Designing a minibinder against a bacterial forkhead-associated protein

How can a small protein grip a surface made largely of β-strands, where backbone groups need hydrogen-bond partners and nonpolar side chains lie among charged ones? That is the problem posed by this target, a bacterial forkhead-associated protein, for a 63-residue binder. All structures and binding effects here are computed, and none has been checked by experiment.

Target sequence: MPKALTLIGISDTRVGQALVVNGRSTLLGSAPTCDIVMHDRMILPRHAELHVTLDRWFVIPLDPSAKVFVNGQPVTTKQRLEAGDLLTLGTVTFKTAIGELQERQVGAALRW

Starting binder: SNNDDEVTIQEITIDGITMYGLRYKGKLYGAFLSKKDAEAFVEKYRNLSPEEIIKKMKERFQQ

Predicted starting complex, target first:
Amino acid sequence: MPKALTLIGISDTRVGQALVVNGRSTLLGSAPTCDIVMHDRMILPRHAELHVTLDRWFVIPLDPSAKVFVNGQPVTTKQRLEAGDLLTLGTVTFKTAIGELQERQVGAALRW
Amino acid sequence: SNNDDEVTIQEITIDGITMYGLRYKGKLYGAFLSKKDAEAFVEKYRNLSPEEIIKKMKERFQQ
């Protein structure tokens, strides 16, 4: 089972919220066709991809001018994400959570 | 008609962090760190279709 990634909001209107990153490759940008749509002044129409391979998550900028930072360090090609990293896309920063997704089961035991 | 046709709130844990994700047709969309906030969101948009509720969730990342 691949490890799941969530992007936890840590500023502005995103505080207290998280985005679940579904699928093997996720396009992020301001274009309405992106999987994750963000309307930040520094986000390009196709800004970055989030990609999982063999339980390792990566962020990949899609343009040389795309502002992508991991823990304050600029990402120019491809960067592995670790749990607890600070991922900045444009002017927006998320905290990453990476691990097995566990769901609370509410099955037959609750029906007794 | 059944759970697959409705948006539900699913408790999930990733990296030891408990969250409350919105589930529709087996897929998770956005999550809240507080159950109360997830419930308030769904209640606020209770009159919308499931697809529109998911759209509202996606729009929360717009500025």

Each round mutates the parent, the best binder so far, and is judged against it.

1. What follows from Ile12Asn in strand 1 and Phe32Leu in strand 3? The pair is expected to hurt. Ile12 only grazes the target, whereas Asn12 rests against target Leu101, and Leu32 inherits the phenylalanine's contact with target Gln17. These contacts hardly explain the setback, though binder Phe61 also stops leaning on target Arg14. The parent stays.

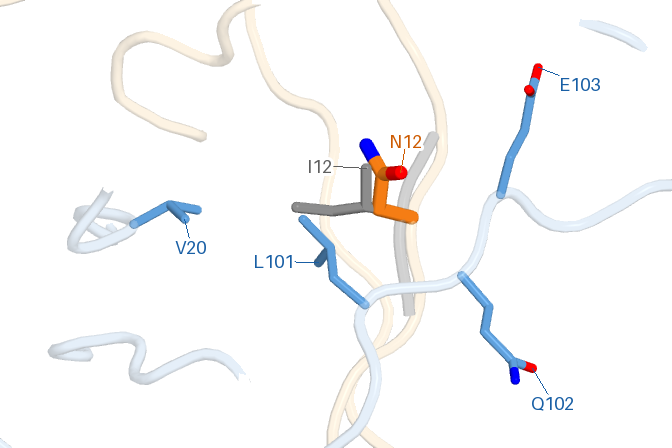
Ile12Asn near target Leu101, Gln102 and Glu103, with the old side chain gray, the new one orange and target residues blue. Here and below, any dashes link polar atoms that lie close in one sampled model; the discussion ignores those that don't recur across predictions.

2. How do Arg23Glu in strand 2 and Phe32Glu in strand 3 fare? They are predicted to be damaging and are dropped. Arg23 forms a salt bridge with target Glu103, so glutamate there plausibly turns attraction into repulsion. Glu32 also gives up most of the ring's contact with target Gln17, so either mutation could be responsible.

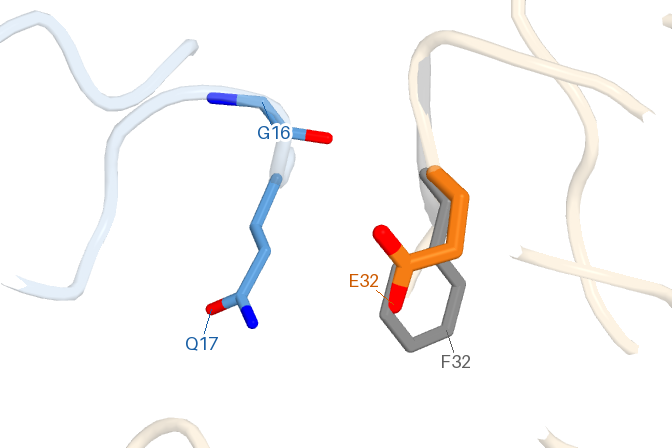
Phe32Glu beside target Gly16 and Gln17.

3. What do Ile12Lys and Ile14Asn do in strand 1? They are expected to hurt severely, and the parent stands. The variant cannot be placed reliably on the target, so its contacts are unknown. In the parent, Ile14 nestles against target Ala97, Ile98, Gly99 and Leu101, a nonpolar patch that probably suits asparagine poorly, though Lys12 may share the blame.

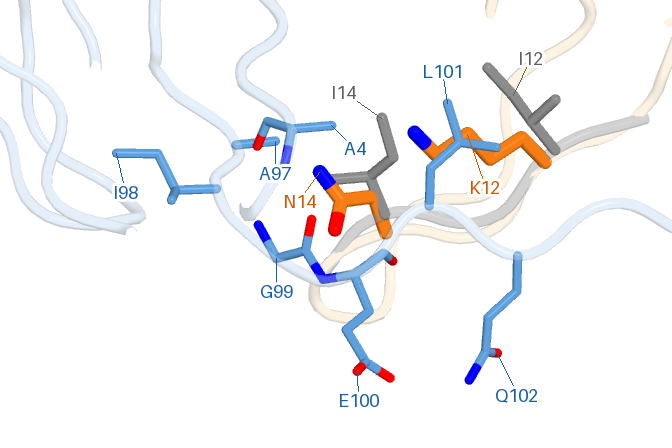
Ile14Asn and Ile12Lys laid onto the parent's pose, near target Ala97, Ile98 and Leu101.

4. What is the effect of Arg60Leu and Phe61Met in helix 2? The pair is predicted to be strongly advantageous and gives a new parent. Leu60 stays against target Gln17 without the arginine's hydrogen bond. Met61 keeps the backbone hydrogen bond to target Arg14 and the contact with Leu19, while trading packing against Arg14 and Phe94 for Gln17. Aliphatic side chains may fit this surface more easily, but neither mutation is tested alone.

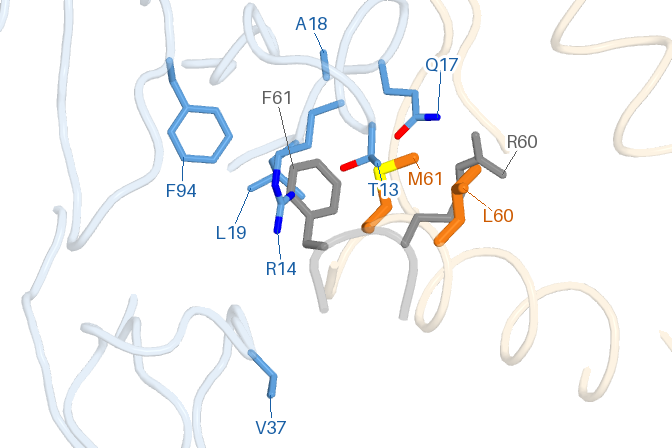
Phe61Met and Arg60Leu with target Arg14, Gln17, Leu19 and Phe94.

5. What comes of Thr13Ile in strand 1, Tyr29Glu in strand 3 and Gln62Ala in helix 2? They are predicted to be tolerated, without gain, and are not kept. Position 13 pairs with target Gln102 through its backbone with either side chain. Glu29 gains a backbone pairing with target Val20. Ala62 keeps its own with target His39 but loses the glutamine's additional bond there and its contact with Val37. Gains and losses may cancel.

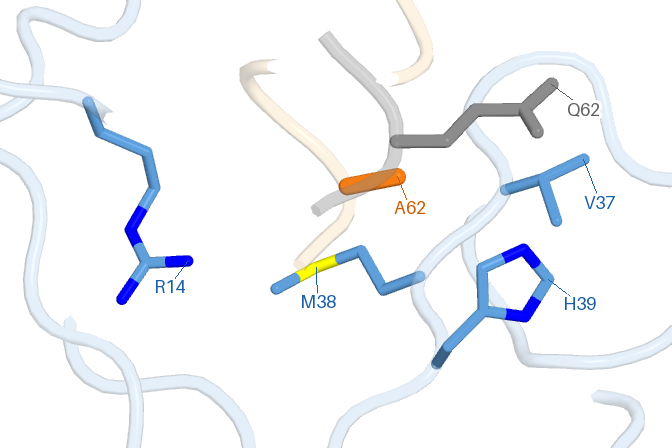
Gln62Ala near target Arg14, Val37 and His39.

6. And if Gln62Ala comes with Gln10Met in strand 1? This combination is expected to help and becomes the parent. Gln10 touches target Glu103, while Met10 lies along Glu103, Arg104 and Gln105, and neighboring binder Ile9 gains a backbone pairing with target Val106. Ala62 now keeps target Val37 and the His39 pairing, and adds a backbone hydrogen bond to Arg14. The extra backbone bonding may explain the benefit, which belongs to the pair.

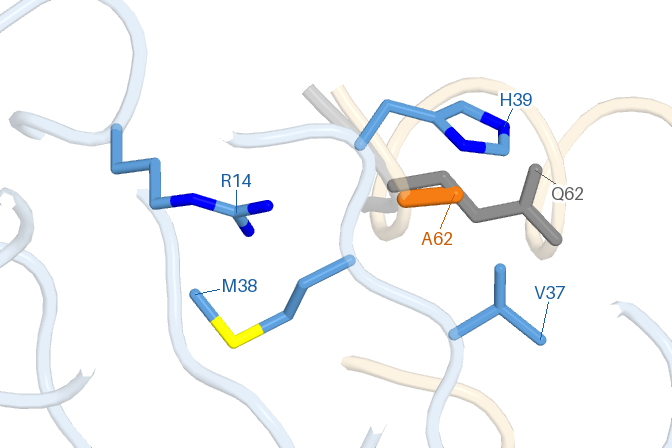
Gln62Ala with target Arg14, Val37, Met38 and His39.

7. How does the binder respond to Tyr29Glu in strand 3 and Met57Leu in helix 2? Little change is expected, so the parent remains. Neither position holds a lasting contact with the target before or after, and the Glu29 pairing of round 5 does not recur.

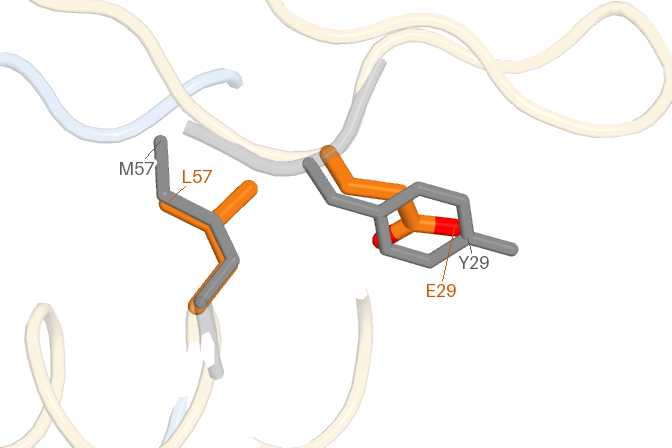
Tyr29Glu and Met57Leu, with no target residue close enough to draw.

8. What about Ile17Val and Arg23His, both in strand 2? They are predicted to be tolerated but are not adopted. The shorter valine still reaches target Ile8. His23 makes no persistent contact, but Arg23 only brushes target Glu103 in this parent, so there is probably little to lose.

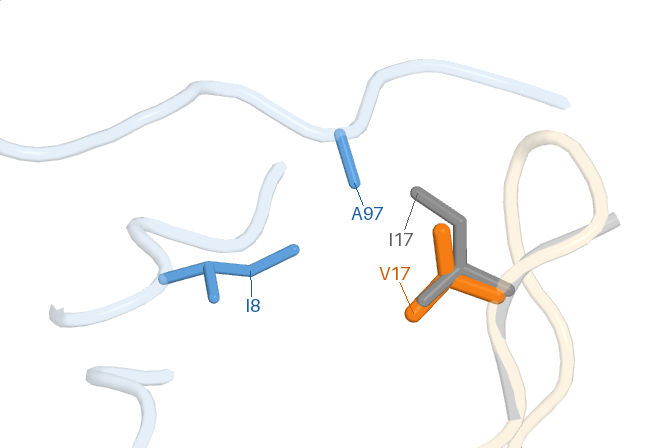
Ile17Val beside target Ile8 and Ala97.

9. Where do Thr13Ile, Leu28Asn in strand 3 and the loop mutation Asn47Asp lead? Predicted binding is about the same, and the parent stays. Asn28 preserves the leucine's contact with target Val20 and backbone bond to Asn22, and its amide adds a hydrogen bond to Glu103, without net benefit here. Ile13 still pairs with target Gln102, and position 47 remains off the interface.

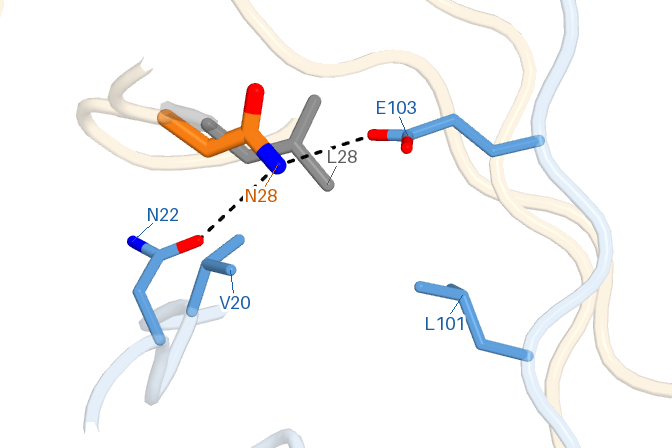
Leu28Asn among target Val20, Asn22, Leu101 and Glu103.

10. What if Leu28Asn comes with Gly21Ala in strand 2 and Lys27Thr in strand 3? The set is predicted to be advantageous, and all three are carried forward. Asn28 again bonds to target Glu103. Position 21 still makes no lasting contact, and position 27 still only skims target Asn22. Elsewhere, binder Ile14 and Met19 reach target Ala4 and Ile8, respectively. Given round 9, the asparagine's bond seems insufficient as an explanation, and the other mutations may help the sheet settle.

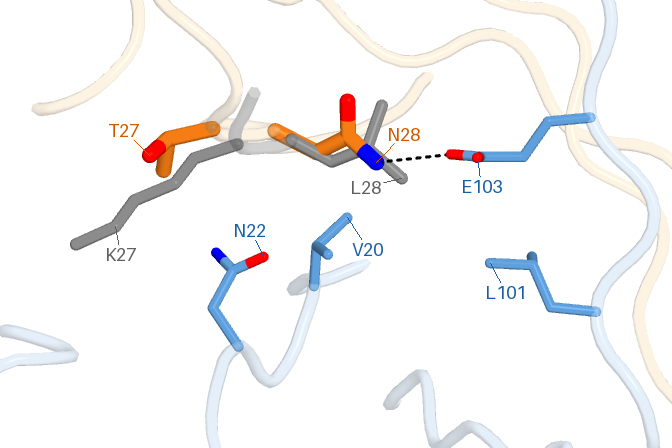
Leu28Asn and Lys27Thr near target Val20, Asn22 and Glu103.

11. What results from Glu6Phe in a loop, Ile14Leu in strand 1 and Met61Trp in helix 2? They are expected to hurt badly and are discarded. Phe6 loses the glutamate's contact with target Trp112, while Leu14 meets the same patch as isoleucine. Trp61 spreads onto target Arg14, Ala18 and Phe94, but binder Gln63 lets go of target Thr13. The bulky ring may displace the binder's tail, though the cause is not isolated.

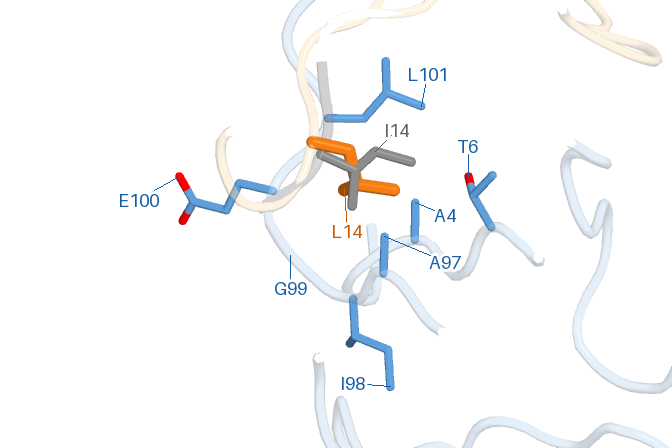
Ile14Leu with target Ala4, Ala97, Ile98, Gly99 and Leu101.

12. How do Met10Ala in strand 1 and Arg46Lys in a loop compare with the parent? They are predicted to be tolerated, and the parent is retained. Ala10 gives up the contacts with target Glu103, Arg104 and Gln105 and merely grazes Val106, while position 46 stays clear of the target. The methionine from round 6 thus appears dispensable here.

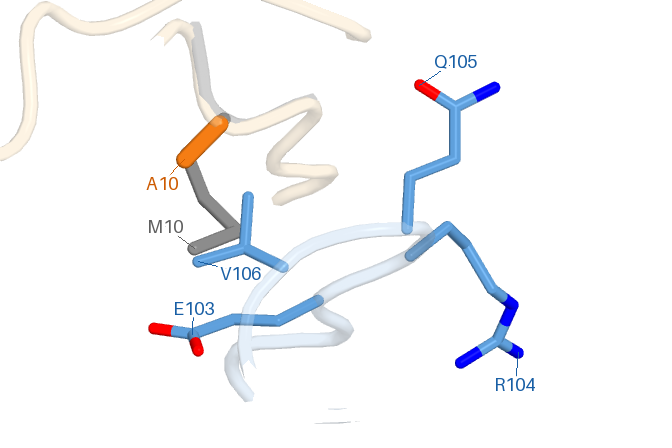
Met10Ala alongside target Glu103, Arg104, Gln105 and Val106.

13. What happens with Leu33Ile in a loop and Ala62Ile in helix 2? The pair is predicted to be highly damaging and is set aside. Ile33 keeps the leucine's backbone pairing with target Gly16. Ile62 touches target Val37 and His39 but loses the alanine's backbone bonds to Arg14 and His39. A side chain that branches so near the backbone may hold it away from its partners.

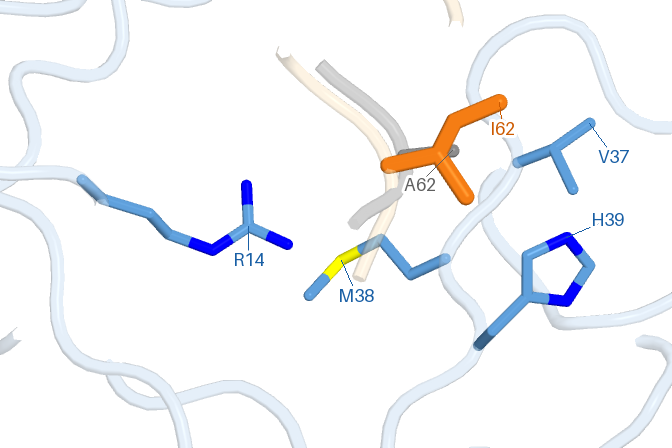
Ala62Ile near target Arg14, Val37 and His39.

14. How do Asn28Gln in strand 3 and Ala62Val in helix 2 turn out? They are expected to hurt greatly, leaving the parent in place. Gln28 reproduces the asparagine's contacts, whereas Val62, like isoleucine, loses the backbone bonds to target Arg14 and His39. The repetition strengthens the case against β-branching at position 62, although each round includes another mutation.

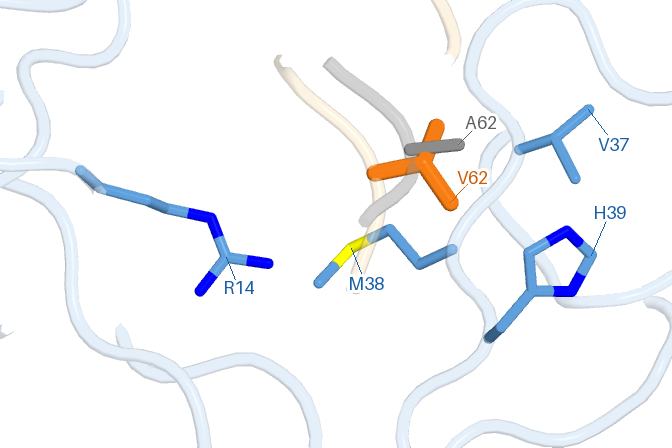
Ala62Val near target Arg14, Val37 and His39.

15. What do Leu33Gln in a loop and Ile53Tyr in helix 2 bring? They are predicted to be very damaging and are not kept. Gln33 retains the pairing with target Gly16 and adds hydrogen bonds to the backbone of Gly9 and Gln17. Tyr53 reaches target Leu110 as well as Trp112. However, binder Phe32 and Leu60 lose target Gln17, and binder Asn28 loses target Val20. The new bonds may not repay this lost packing and the cost of stripping water from an amide.

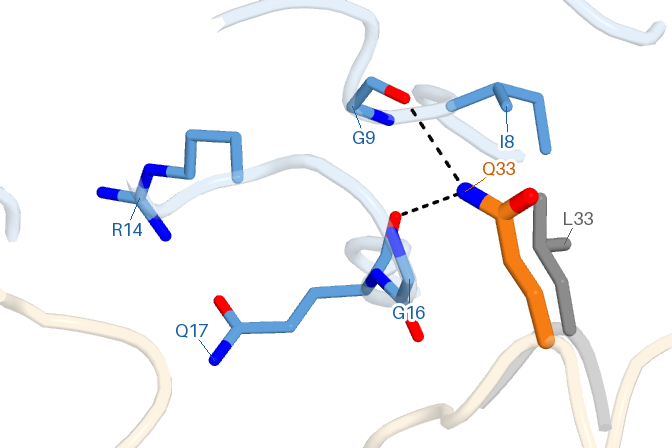
Leu33Gln with target Gly9, Gly16 and Gln17.

16. What follows when Met61Phe and Ala62Gln restore the starting residues in helix 2? The reversal is expected to hurt, and the parent stands. Both positions keep their backbone bonds, with Phe61 adding contact to target Ala18 and Gln62 to target His39. Yet binder Gln63 loses its hydrogen bond to target Gln17, and binder Asn28 parts from target Val20. The larger side chains may shift how the binder sits.

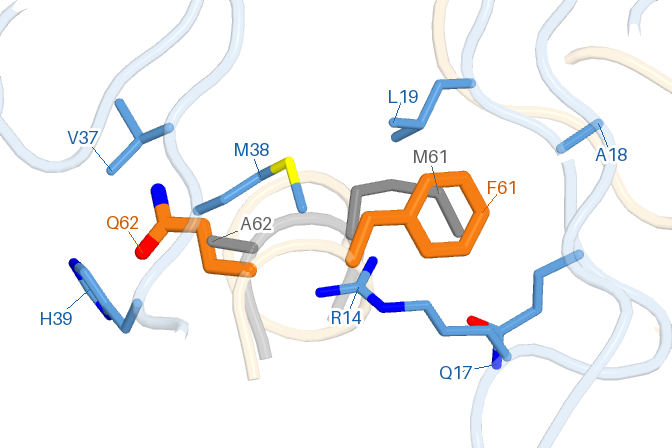
Met61Phe and Ala62Gln with target Arg14, Gln17, Ala18, Leu19 and His39.

The best design comes from round 10 and is predicted to bind far better than the start. It carries Gln10Met, Gly21Ala, Lys27Thr, Leu28Asn, Arg60Leu, Phe61Met and Gln62Ala.

Final binder: SNNDDEVTIMEITIDGITMYALRYKGTNYGAFLSKKDAEAFVEKYRNLSPEEIIKKMKELMAQ

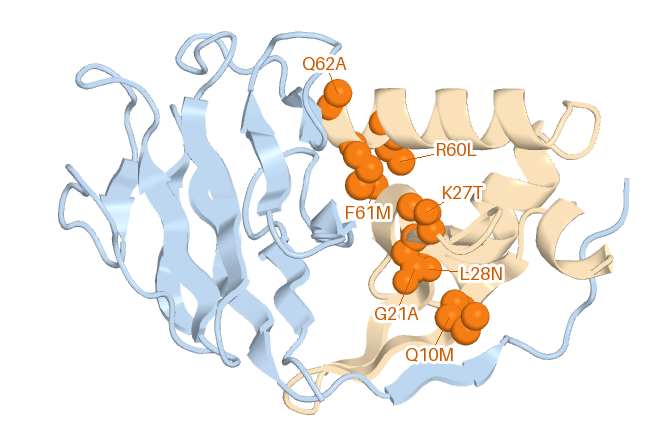
The final complex, with the target pale blue, the binder pale orange and side chains that differ from the start as orange spheres.

The predictions favor a binder that pairs backbone to backbone with this target: binder positions 9, 11 and 13 with target Val106, Arg104 and Gln102, and positions 31, 33 and 62 with target Ala18, Gly16 and His39. On that framework, the favored side chains are isoleucine at 14 for the nonpolar patch around target Ile98, phenylalanine at 32 and leucine at 60 against target Gln17, leucine at 33, flexible methionine at 61 and small alanine at 62. Binder Arg23 and Asn28 complement target Glu103, though neither appears decisive, and positions 10, 13, 17 and 29 accept some variation.

The predictions disfavor β-branching at 62, aromatic bulk at 61, polar replacements at 12 and 14, and negative charge facing target Glu103, each inferred from mutations made in combination. They also warn against adding contacts at the expense of existing packing and backbone hydrogen bonds.